The target was the YfcL protein from Colwelliaceae.

Target sequence: MSNNSNNSNIASNLLTSVADFYQYLDGLFDLDDTDSDTLFAGGYLRGLLSLVATKFGDESQAISSALIEEVNEKITQAKTELSPQDHAIVTNFWLKVQQRFPL

Starting nanobody, numbered sequentially along the chain: DVQLVESGGGLVQPGGSLRLSCAASGFTFSDTSMGWFRQAPGKEREFIGTILVKWDKAWYAVSEKGRFTISRDNSKNTLYLQMNSLRPEDTAVYYCARGGRGKDPDRYDYWGQGTLVTVSS

In silico complex, binder last:
Amino acid sequence: MSNNSNNSNIASNLLTSVADFYQYLDGLFDLDDTDSDTLFAGGYLRGLLSLVATKFGDESQAISSALIEEVNEKITQAKTELSPQDHAIVTNFWLKVQQRFPL
Amino acid sequence: DVQLVESGGGLVQPGGSLRLSCAASGFTFSDTSMGWFRQAPGKEREFIGTILVKWDKAWYAVSEKGRFTISRDNSKNTLYLQMNSLRPEDTAVYYCARGGRGKDPDRYDYWGQGTLVTVSS
């Protein structure tokens, strides 16, 4: 019998496609315990990603280094519309969630 | 001088529809997150949904998905809540709120006075 000791951790931690990322972000709003800063950052990224990702393909596309760089640039530009506190909340969440990409 | 003024409430029959408006002034509307909440008699304020900054995407409480739509018109500094398939349990005072972070009303820093929606035959 094969041993699957890694499957549950890999499946719960990896976001490989834009669709996976959308599902993760939208799912934050389905949880009763998600804190308000996480909901804000998740919602902000969800909207930003919906515009950015169309340059690279449909939502079945893999999360690419080019997509990540475009999101980075848009988050930097968001300093003109977000307070310093809100910008930090978005930036910190984005940095954390990138650890779930297989790149 | 932040102001949020809700309007469009009233009496509607079950199954009906209603569109609420929230006129905003005193801040850069297009750069600001907005939310809708409601409070029925004897209940805590309940999150309906939020629309974050310049994206035309809103998130809703799970119970309200498919019936309610949040939209905005930046040229009029107005937030909207379109409510369809209304039920008696939707009877409440409806509030718009500015600046929050999702579902927690304590994270919103300005609130309108509210508009009453009554769903009754």

Nothing here was measured; every structure and outcome is a computed prediction.

The first round paired two binder mutations, Val53Ile in CDR2 and Gly102Ala in CDR3. Val53 had no lasting contact with the target, while Gly102 grazed its Ser36 and Leu39. Together, the mutations were a predicted setback for binding, and the starting design was kept. The variant could not be placed reliably on the target, and neither mutation could be blamed individually.

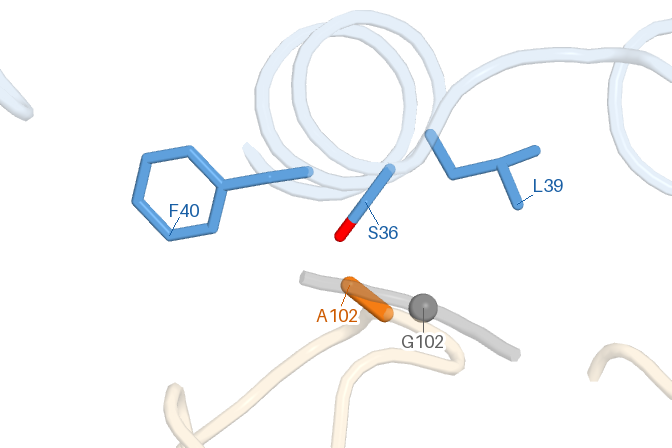
Gly102Ala near target Ser36, Leu39 and Phe40, with the old residue in gray, the new in orange and the target's residues in blue. Only one of the repeated predictions is pictured each time, with dashes for its possible hydrogen bonds; some don't hold up in repeat predictions, and the text doesn't count them.

Round two made Arg107Trp in CDR3, replacing an arginine that rested against target Ser36. Predicted affinity decreased relative to the starting design, so arginine stayed. No dependable binding arrangement emerged, leaving it unclear whether the lost charge or the added bulk mattered.

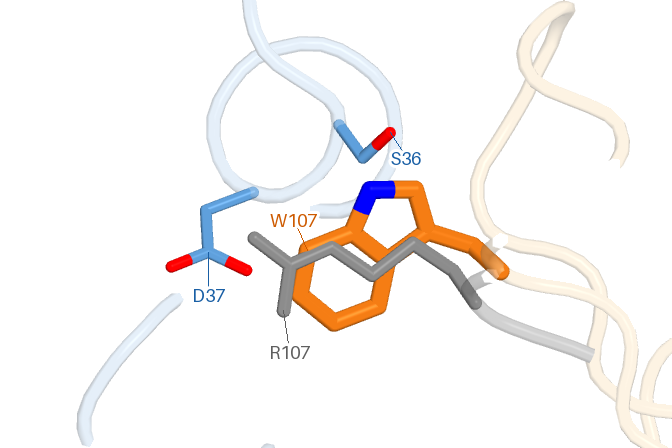
Arg107Trp beside target Ser36 and Asp37.

Round three tried Asp31His in CDR1, where the aspartate had no consistent partner on the target. Computed affinity worsened, and the mutation was discarded. The variant's position on the target was uncertain, and contacts offered no explanation.

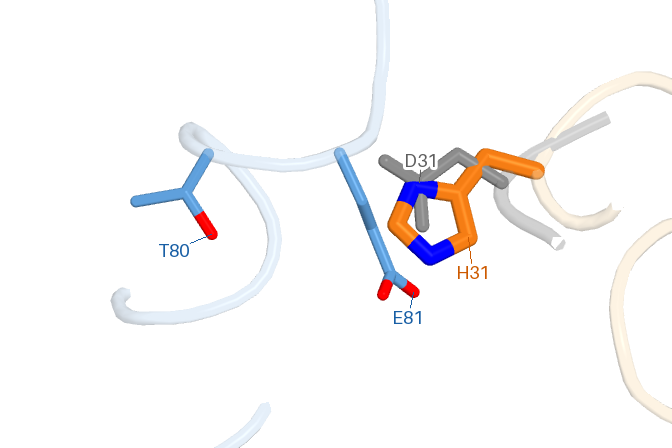
Asp31His near target Thr80 and Glu81.

Round four combined Trp55Tyr and Arg107Asn. In CDR2, Trp55 lay against target Tyr44, Gly47, Leu48 and Leu51 and hydrogen-bonded to the Tyr44 backbone; Arg107 touched target Ser36. The variant was predicted to associate less readily than the starting design and was set aside. It gave no trustworthy complex. Tyrosine's hydroxyl may have suited that largely nonpolar patch poorly, but either mutation could have been responsible.

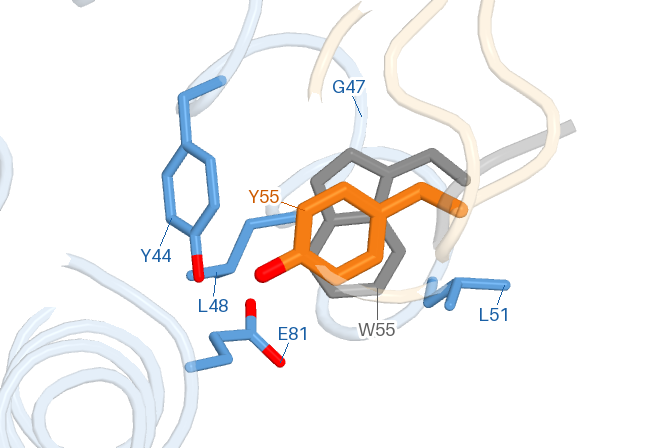
Trp55Tyr laid onto the earlier design's pose, with target Tyr44, Gly47, Leu48 and Leu51.

Round five made Trp55His and Lys57Glu, changing the same tryptophan and a nearby lysine that pressed against the like-charged target Arg46. The variant was dropped, as it was expected to bind worse. Its placement was unresolved. Reversing the charge should in principle have relieved repulsion, so the smaller, more polar histidine may have cost more than that offered, though the two effects were never separated.

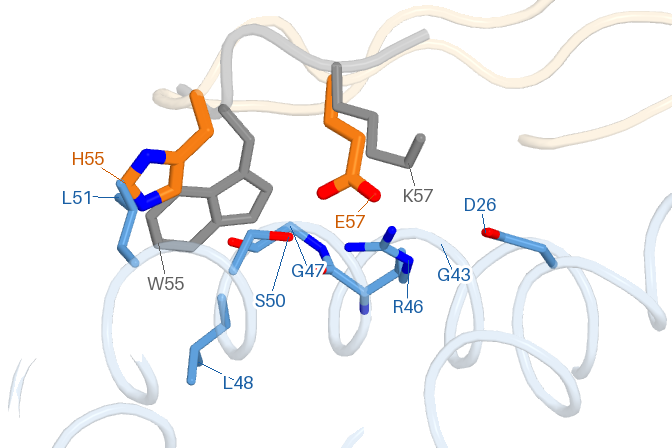
Trp55His and Lys57Glu laid onto the earlier design's pose, near target Asp26, Arg46, Gly47, Leu48 and Leu51.

Round six introduced Ser33Leu in CDR1, where serine made no regular contact with the target. This was a predicted improvement for binding, and the variant became the best design so far. Leu33 reached target Phe40, probably burying nonpolar surface that the short, polar serine could not cover.

The binder also shifted. Its Trp59 left target Gly43 and Arg46 for Leu39 and Phe40, while its Lys57 met target Phe29 and moved clear of the Arg46 charge. Some of the benefit may therefore have arisen away from the mutated position.

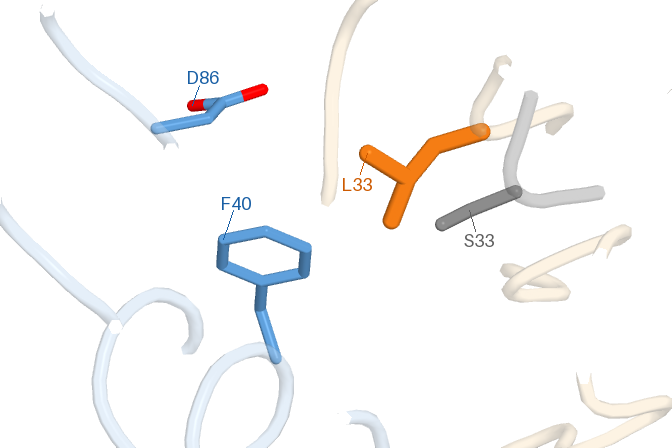
Ser33Leu with target Phe40 and Asp86.

Round seven made Arg101Lys in CDR3. The arginine lay against target Ser36 and Phe40 and formed salt bridges with Asp37 and Asp86. Modelled affinity fell sharply relative to the best design so far, and Arg101 was retained. Lysine kept the packing and the Asp86 bridge and made a backbone hydrogen bond with Ser36, but lost the bridge to Asp37. Arginine's broad guanidinium group could apparently span both carboxylates in a way that lysine's amine could not.

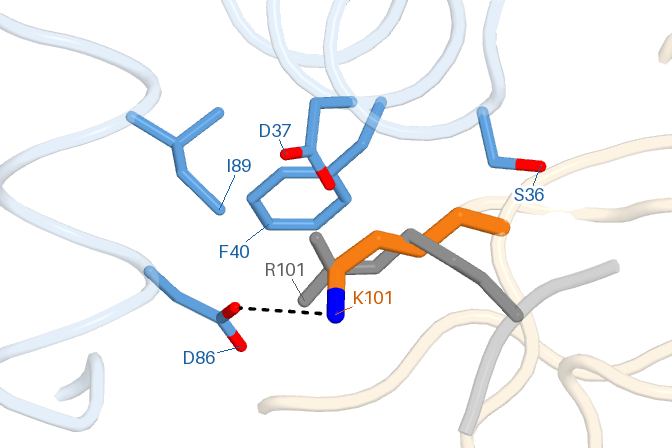
Arg101Lys among target Ser36, Asp37, Phe40, Asp86 and Ile89.

Round eight brought Trp55Phe together with Arg107Glu. At this stage Trp55 covered target Tyr44, Gly47, Leu48 and Leu51 without its earlier hydrogen bond, and Arg107 formed a salt bridge with target Asp37. Predicted affinity improved, and both mutations were carried forward.

Phe55 touched the same residues as tryptophan had, while Glu107 had no stable target contact. The compact, nonpolar ring may have fitted the helix better, or the charge reversal may have helped indirectly despite the lost salt bridge. No variant isolated either contribution.

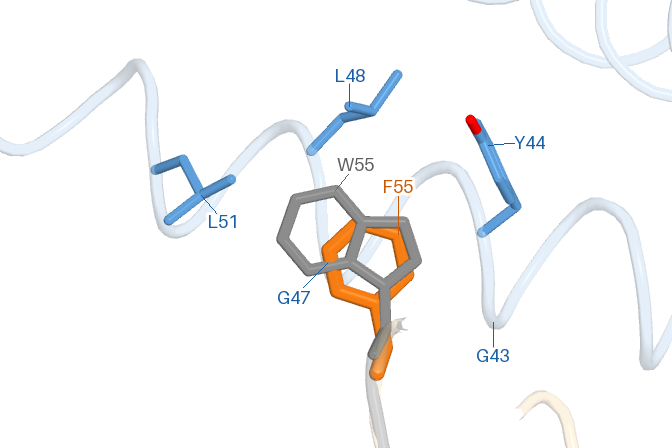
Trp55Phe with target Gly43, Tyr44, Gly47, Leu48 and Leu51.

Round nine tested Leu33Phe, enlarging the side chain that sat on target Phe40. The variant was modelled to associate less readily than the best design so far, so leucine remained. Phe33 still met Phe40, but the binder moved: its Leu52 lost target Phe40 and Gly43, and its Asp31 lost target Glu81. Binder Lys57 gained a salt bridge to target Asp26 but returned to the side of Arg46. The larger ring probably disturbed the surrounding packing.

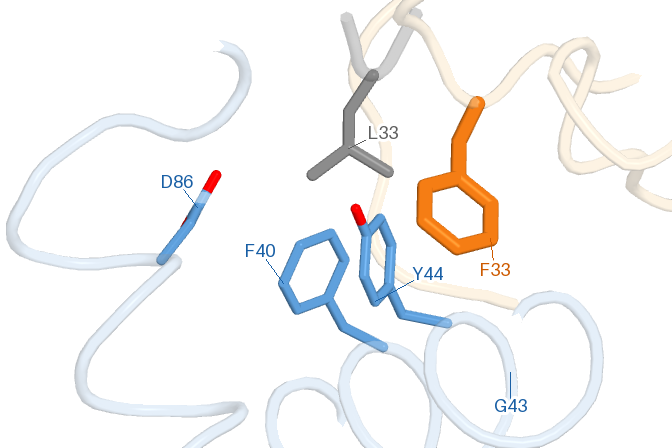
Leu33Phe near target Phe40, Gly43, Tyr44 and Asp86.

Round ten made Lys103Glu in CDR3. Lys103 had originally touched target Phe29, Leu31 and Leu39, but by now had no persistent partner. The variant was a keeper, predicted to bind better, and became the best design so far. Glu103 had no persistent partner either, so contacts did not explain the gain. An effect on the shape of the loop was one possibility.

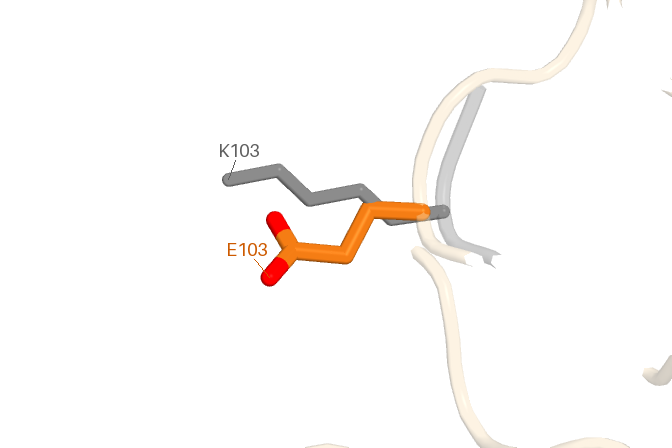
Lys103Glu, with no target residue close enough to be drawn.

Round eleven tried Phe55Arg, replacing the ring that covered target Tyr44, Gly47, Leu48 and Leu51. In this binder it was a severe setback for predicted binding, and Phe55 stayed. No credible arrangement of the complex was obtained. A charged group is costly to strip of water, and this mostly hydrophobic patch probably offered little in return.

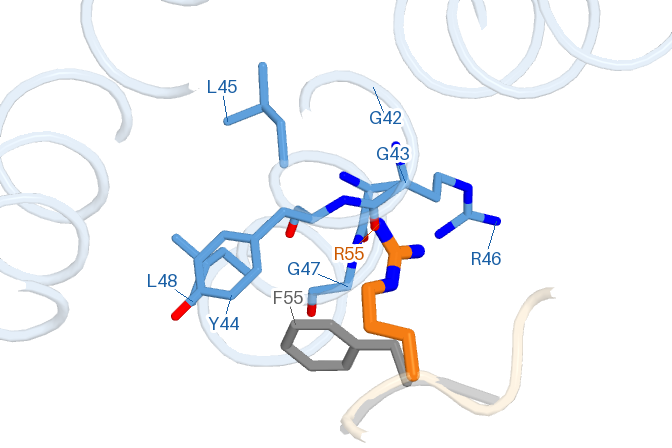
Phe55Arg laid onto the earlier design's pose, beside the target stretch from Gly42 to Leu48.

Round twelve made Leu33Arg at the binder's contact with target Phe40. Computed affinity dropped far below that of the best design so far, and the mutation was rejected. The variant had no well-defined position on the target. Although target Asp37 and Asp86 lay in the vicinity, a long, charged side chain was presumably a poor substitute for leucine against an aromatic ring.

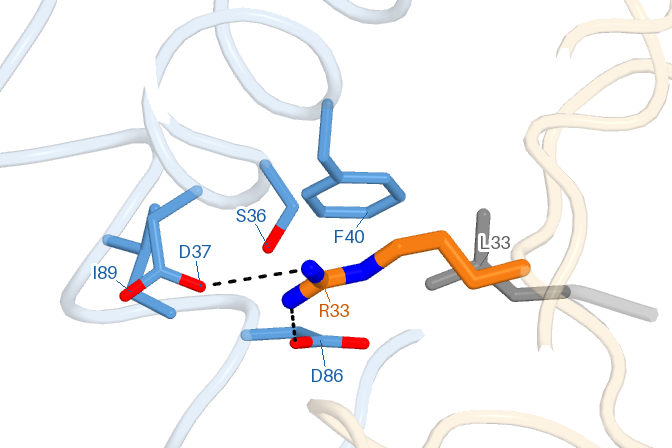
Leu33Arg with target Ser36, Asp37, Phe40, Asp86 and Ile89.

Round thirteen shortened the same Phe40-facing side chain with Leu33Val. Predicted affinity worsened, and leucine was kept. Val33 still touched Phe40, while binder Arg101 exchanged its packing against target Ser36 for Ile89. With less reach, valine probably covered the ring less fully.

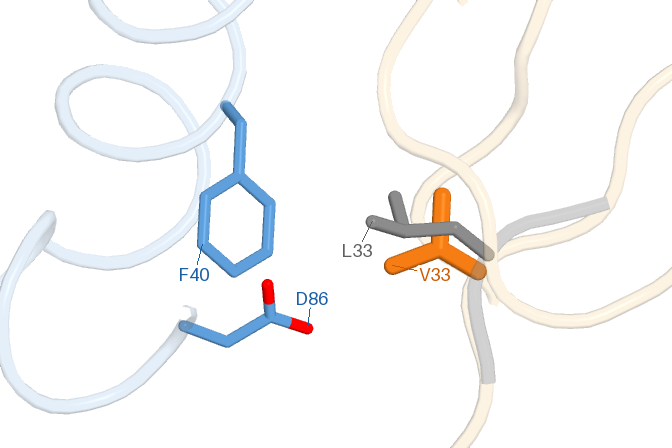
Leu33Val beside target Phe40 and Asp86.

Round fourteen made Trp59Phe in CDR2, where tryptophan nestled against target Phe29, Leu39 and Phe40. The variant was predicted to associate much less readily than the best design so far and was not adopted. Phe59 kept those partners, but the binder lost contacts elsewhere: Lys54 with target Tyr44, Arg101 with target Ser36, and the salt bridge from Lys65 to target Asp32. Arg101 did gain target Ile89. Tryptophan's larger surface likely both filled this site and held neighbouring contacts in register.

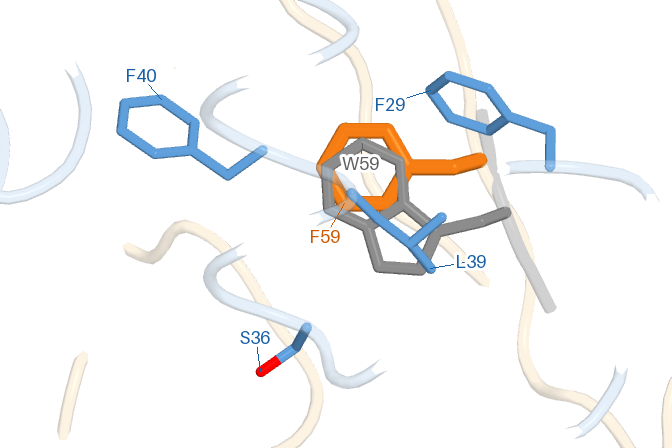
Trp59Phe among target Phe29, Ser36, Leu39 and Phe40.

Round fifteen tested Leu52Arg in CDR2, where leucine sat against target Phe40, Gly43 and Tyr44. The variant was dropped, with far worse predicted binding. Its contacts could not be assigned with confidence. Leucine had occupied a spot over a glycine and between aromatic residues, which probably had neither the room nor the polarity for arginine.

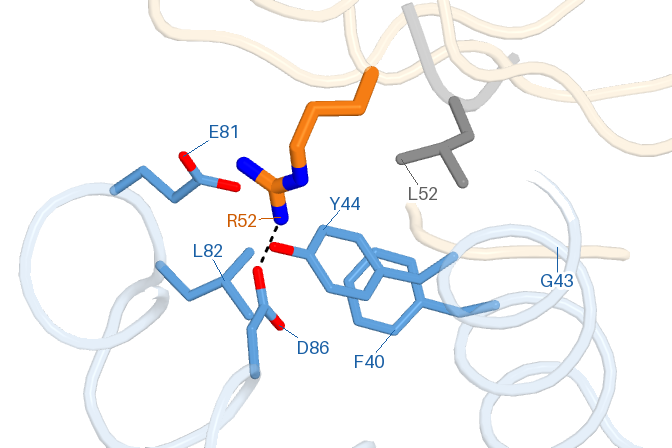
Leu52Arg near target Phe40, Gly43, Tyr44, Glu81 and Asp86.

Round sixteen made Leu52Ile at that same spot on target Phe40, Gly43 and Tyr44. The change was about neutral for predicted binding, so Leu52 remained. Isoleucine kept the same partners, although binder Lys54 lost target Tyr44 and binder Arg101 traded target Ser36 for Ile89. Size and hydrophobicity seemed to matter more here than branching. These peripheral changes had also accompanied Trp59Phe, suggesting that they alone did not account for its large penalty.

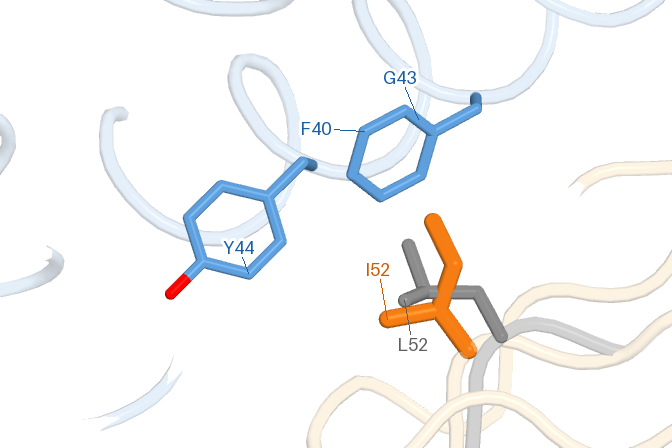
Leu52Ile with target Phe40, Gly43 and Tyr44.

Round seventeen introduced Phe55Met, putting a flexible nonpolar chain where the ring met target Tyr44, Gly47, Leu48 and Leu51. Modelled affinity decreased greatly relative to the best design so far, and phenylalanine was retained. Met55 no longer reached Leu51, though it kept the other contacts. Hydrophobicity alone appeared insufficient: a flat, rigid ring probably lay better over the helix surface left open by Gly47.

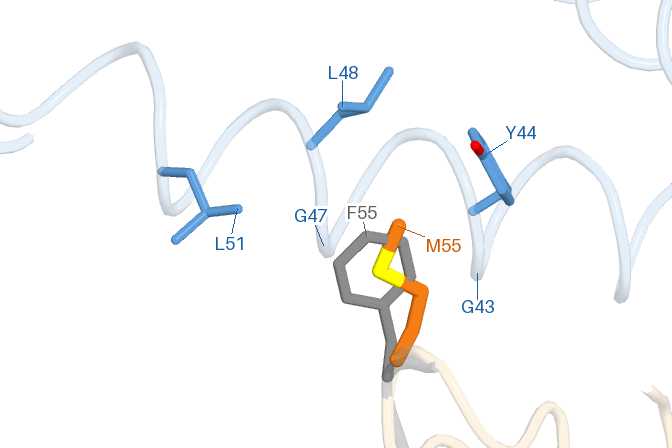
Phe55Met beside target Gly43, Tyr44, Gly47, Leu48 and Leu51.

Round eighteen made Leu33Ile, changing the shape but not the size of the side chain on target Phe40. Computed affinity worsened, and leucine stayed. Ile33 still contacted Phe40, but binder Lys54 lost its packing on target Tyr44, as did binder Arg101 on target Ser36. Like valine, isoleucine branches next to the backbone, which may have presented a less suitable surface to the ring.

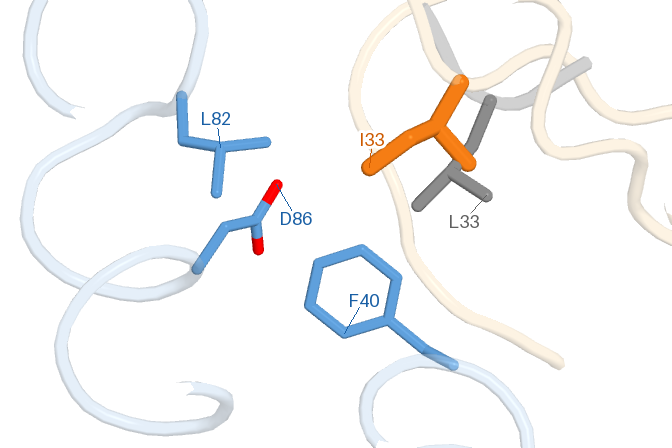
Leu33Ile near target Phe40, Leu82 and Asp86.

The best design overall was the one from round ten, carrying Ser33Leu, Trp55Phe, Lys103Glu and Arg107Glu. It was predicted to bind far better than the start, and its interface was modelled with confidence.

Its sequence: DVQLVESGGGLVQPGGSLRLSCAASGFTFSDTLMGWFRQAPGKEREFIGTILVKFDKAWYAVSEKGRFTISRDNSKNTLYLQMNSLRPEDTAVYYCARGGRGEDPDEYDYWGQGTLVTVSS

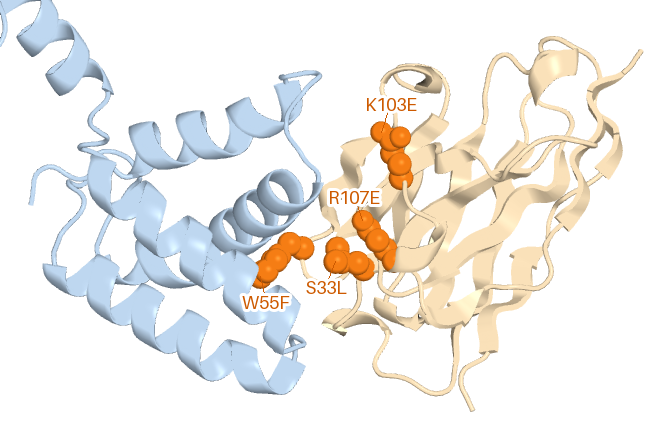
The whole final complex, with the target in pale blue, the binder in pale orange and the side chains that differ from the start as orange spheres.

Against this target, the predictions favored a closely fitted hydrophobic core built from CDR1 and CDR2. At binder position 33, leucine suited target Phe40 better than any smaller, larger or differently branched residue tried. Position 52 accepted leucine or isoleucine against target Phe40, Gly43 and Tyr44. Position 55 called for a nonpolar aromatic ring, phenylalanine in the best design, across target Tyr44, Gly47, Leu48 and Leu51. Position 59 preferred tryptophan's full bulk against target Phe29, Leu39 and Phe40.

Around that core, the predictions favored arginine at binder position 101, bridging target Asp37 and Asp86. Binder Lys54 and Lys65 paired with target Glu81 and Asp32, respectively, though neither lysine was varied. Glutamate was favored at position 103 without a direct contact, and at 107 only as part of a double mutation. The changes to avoid were arginine at core positions 33, 52 and 55, and the seemingly conservative Arg101Lys, Trp59Phe and Phe55Met, each of which kept the general chemistry of its position yet carried a large predicted cost.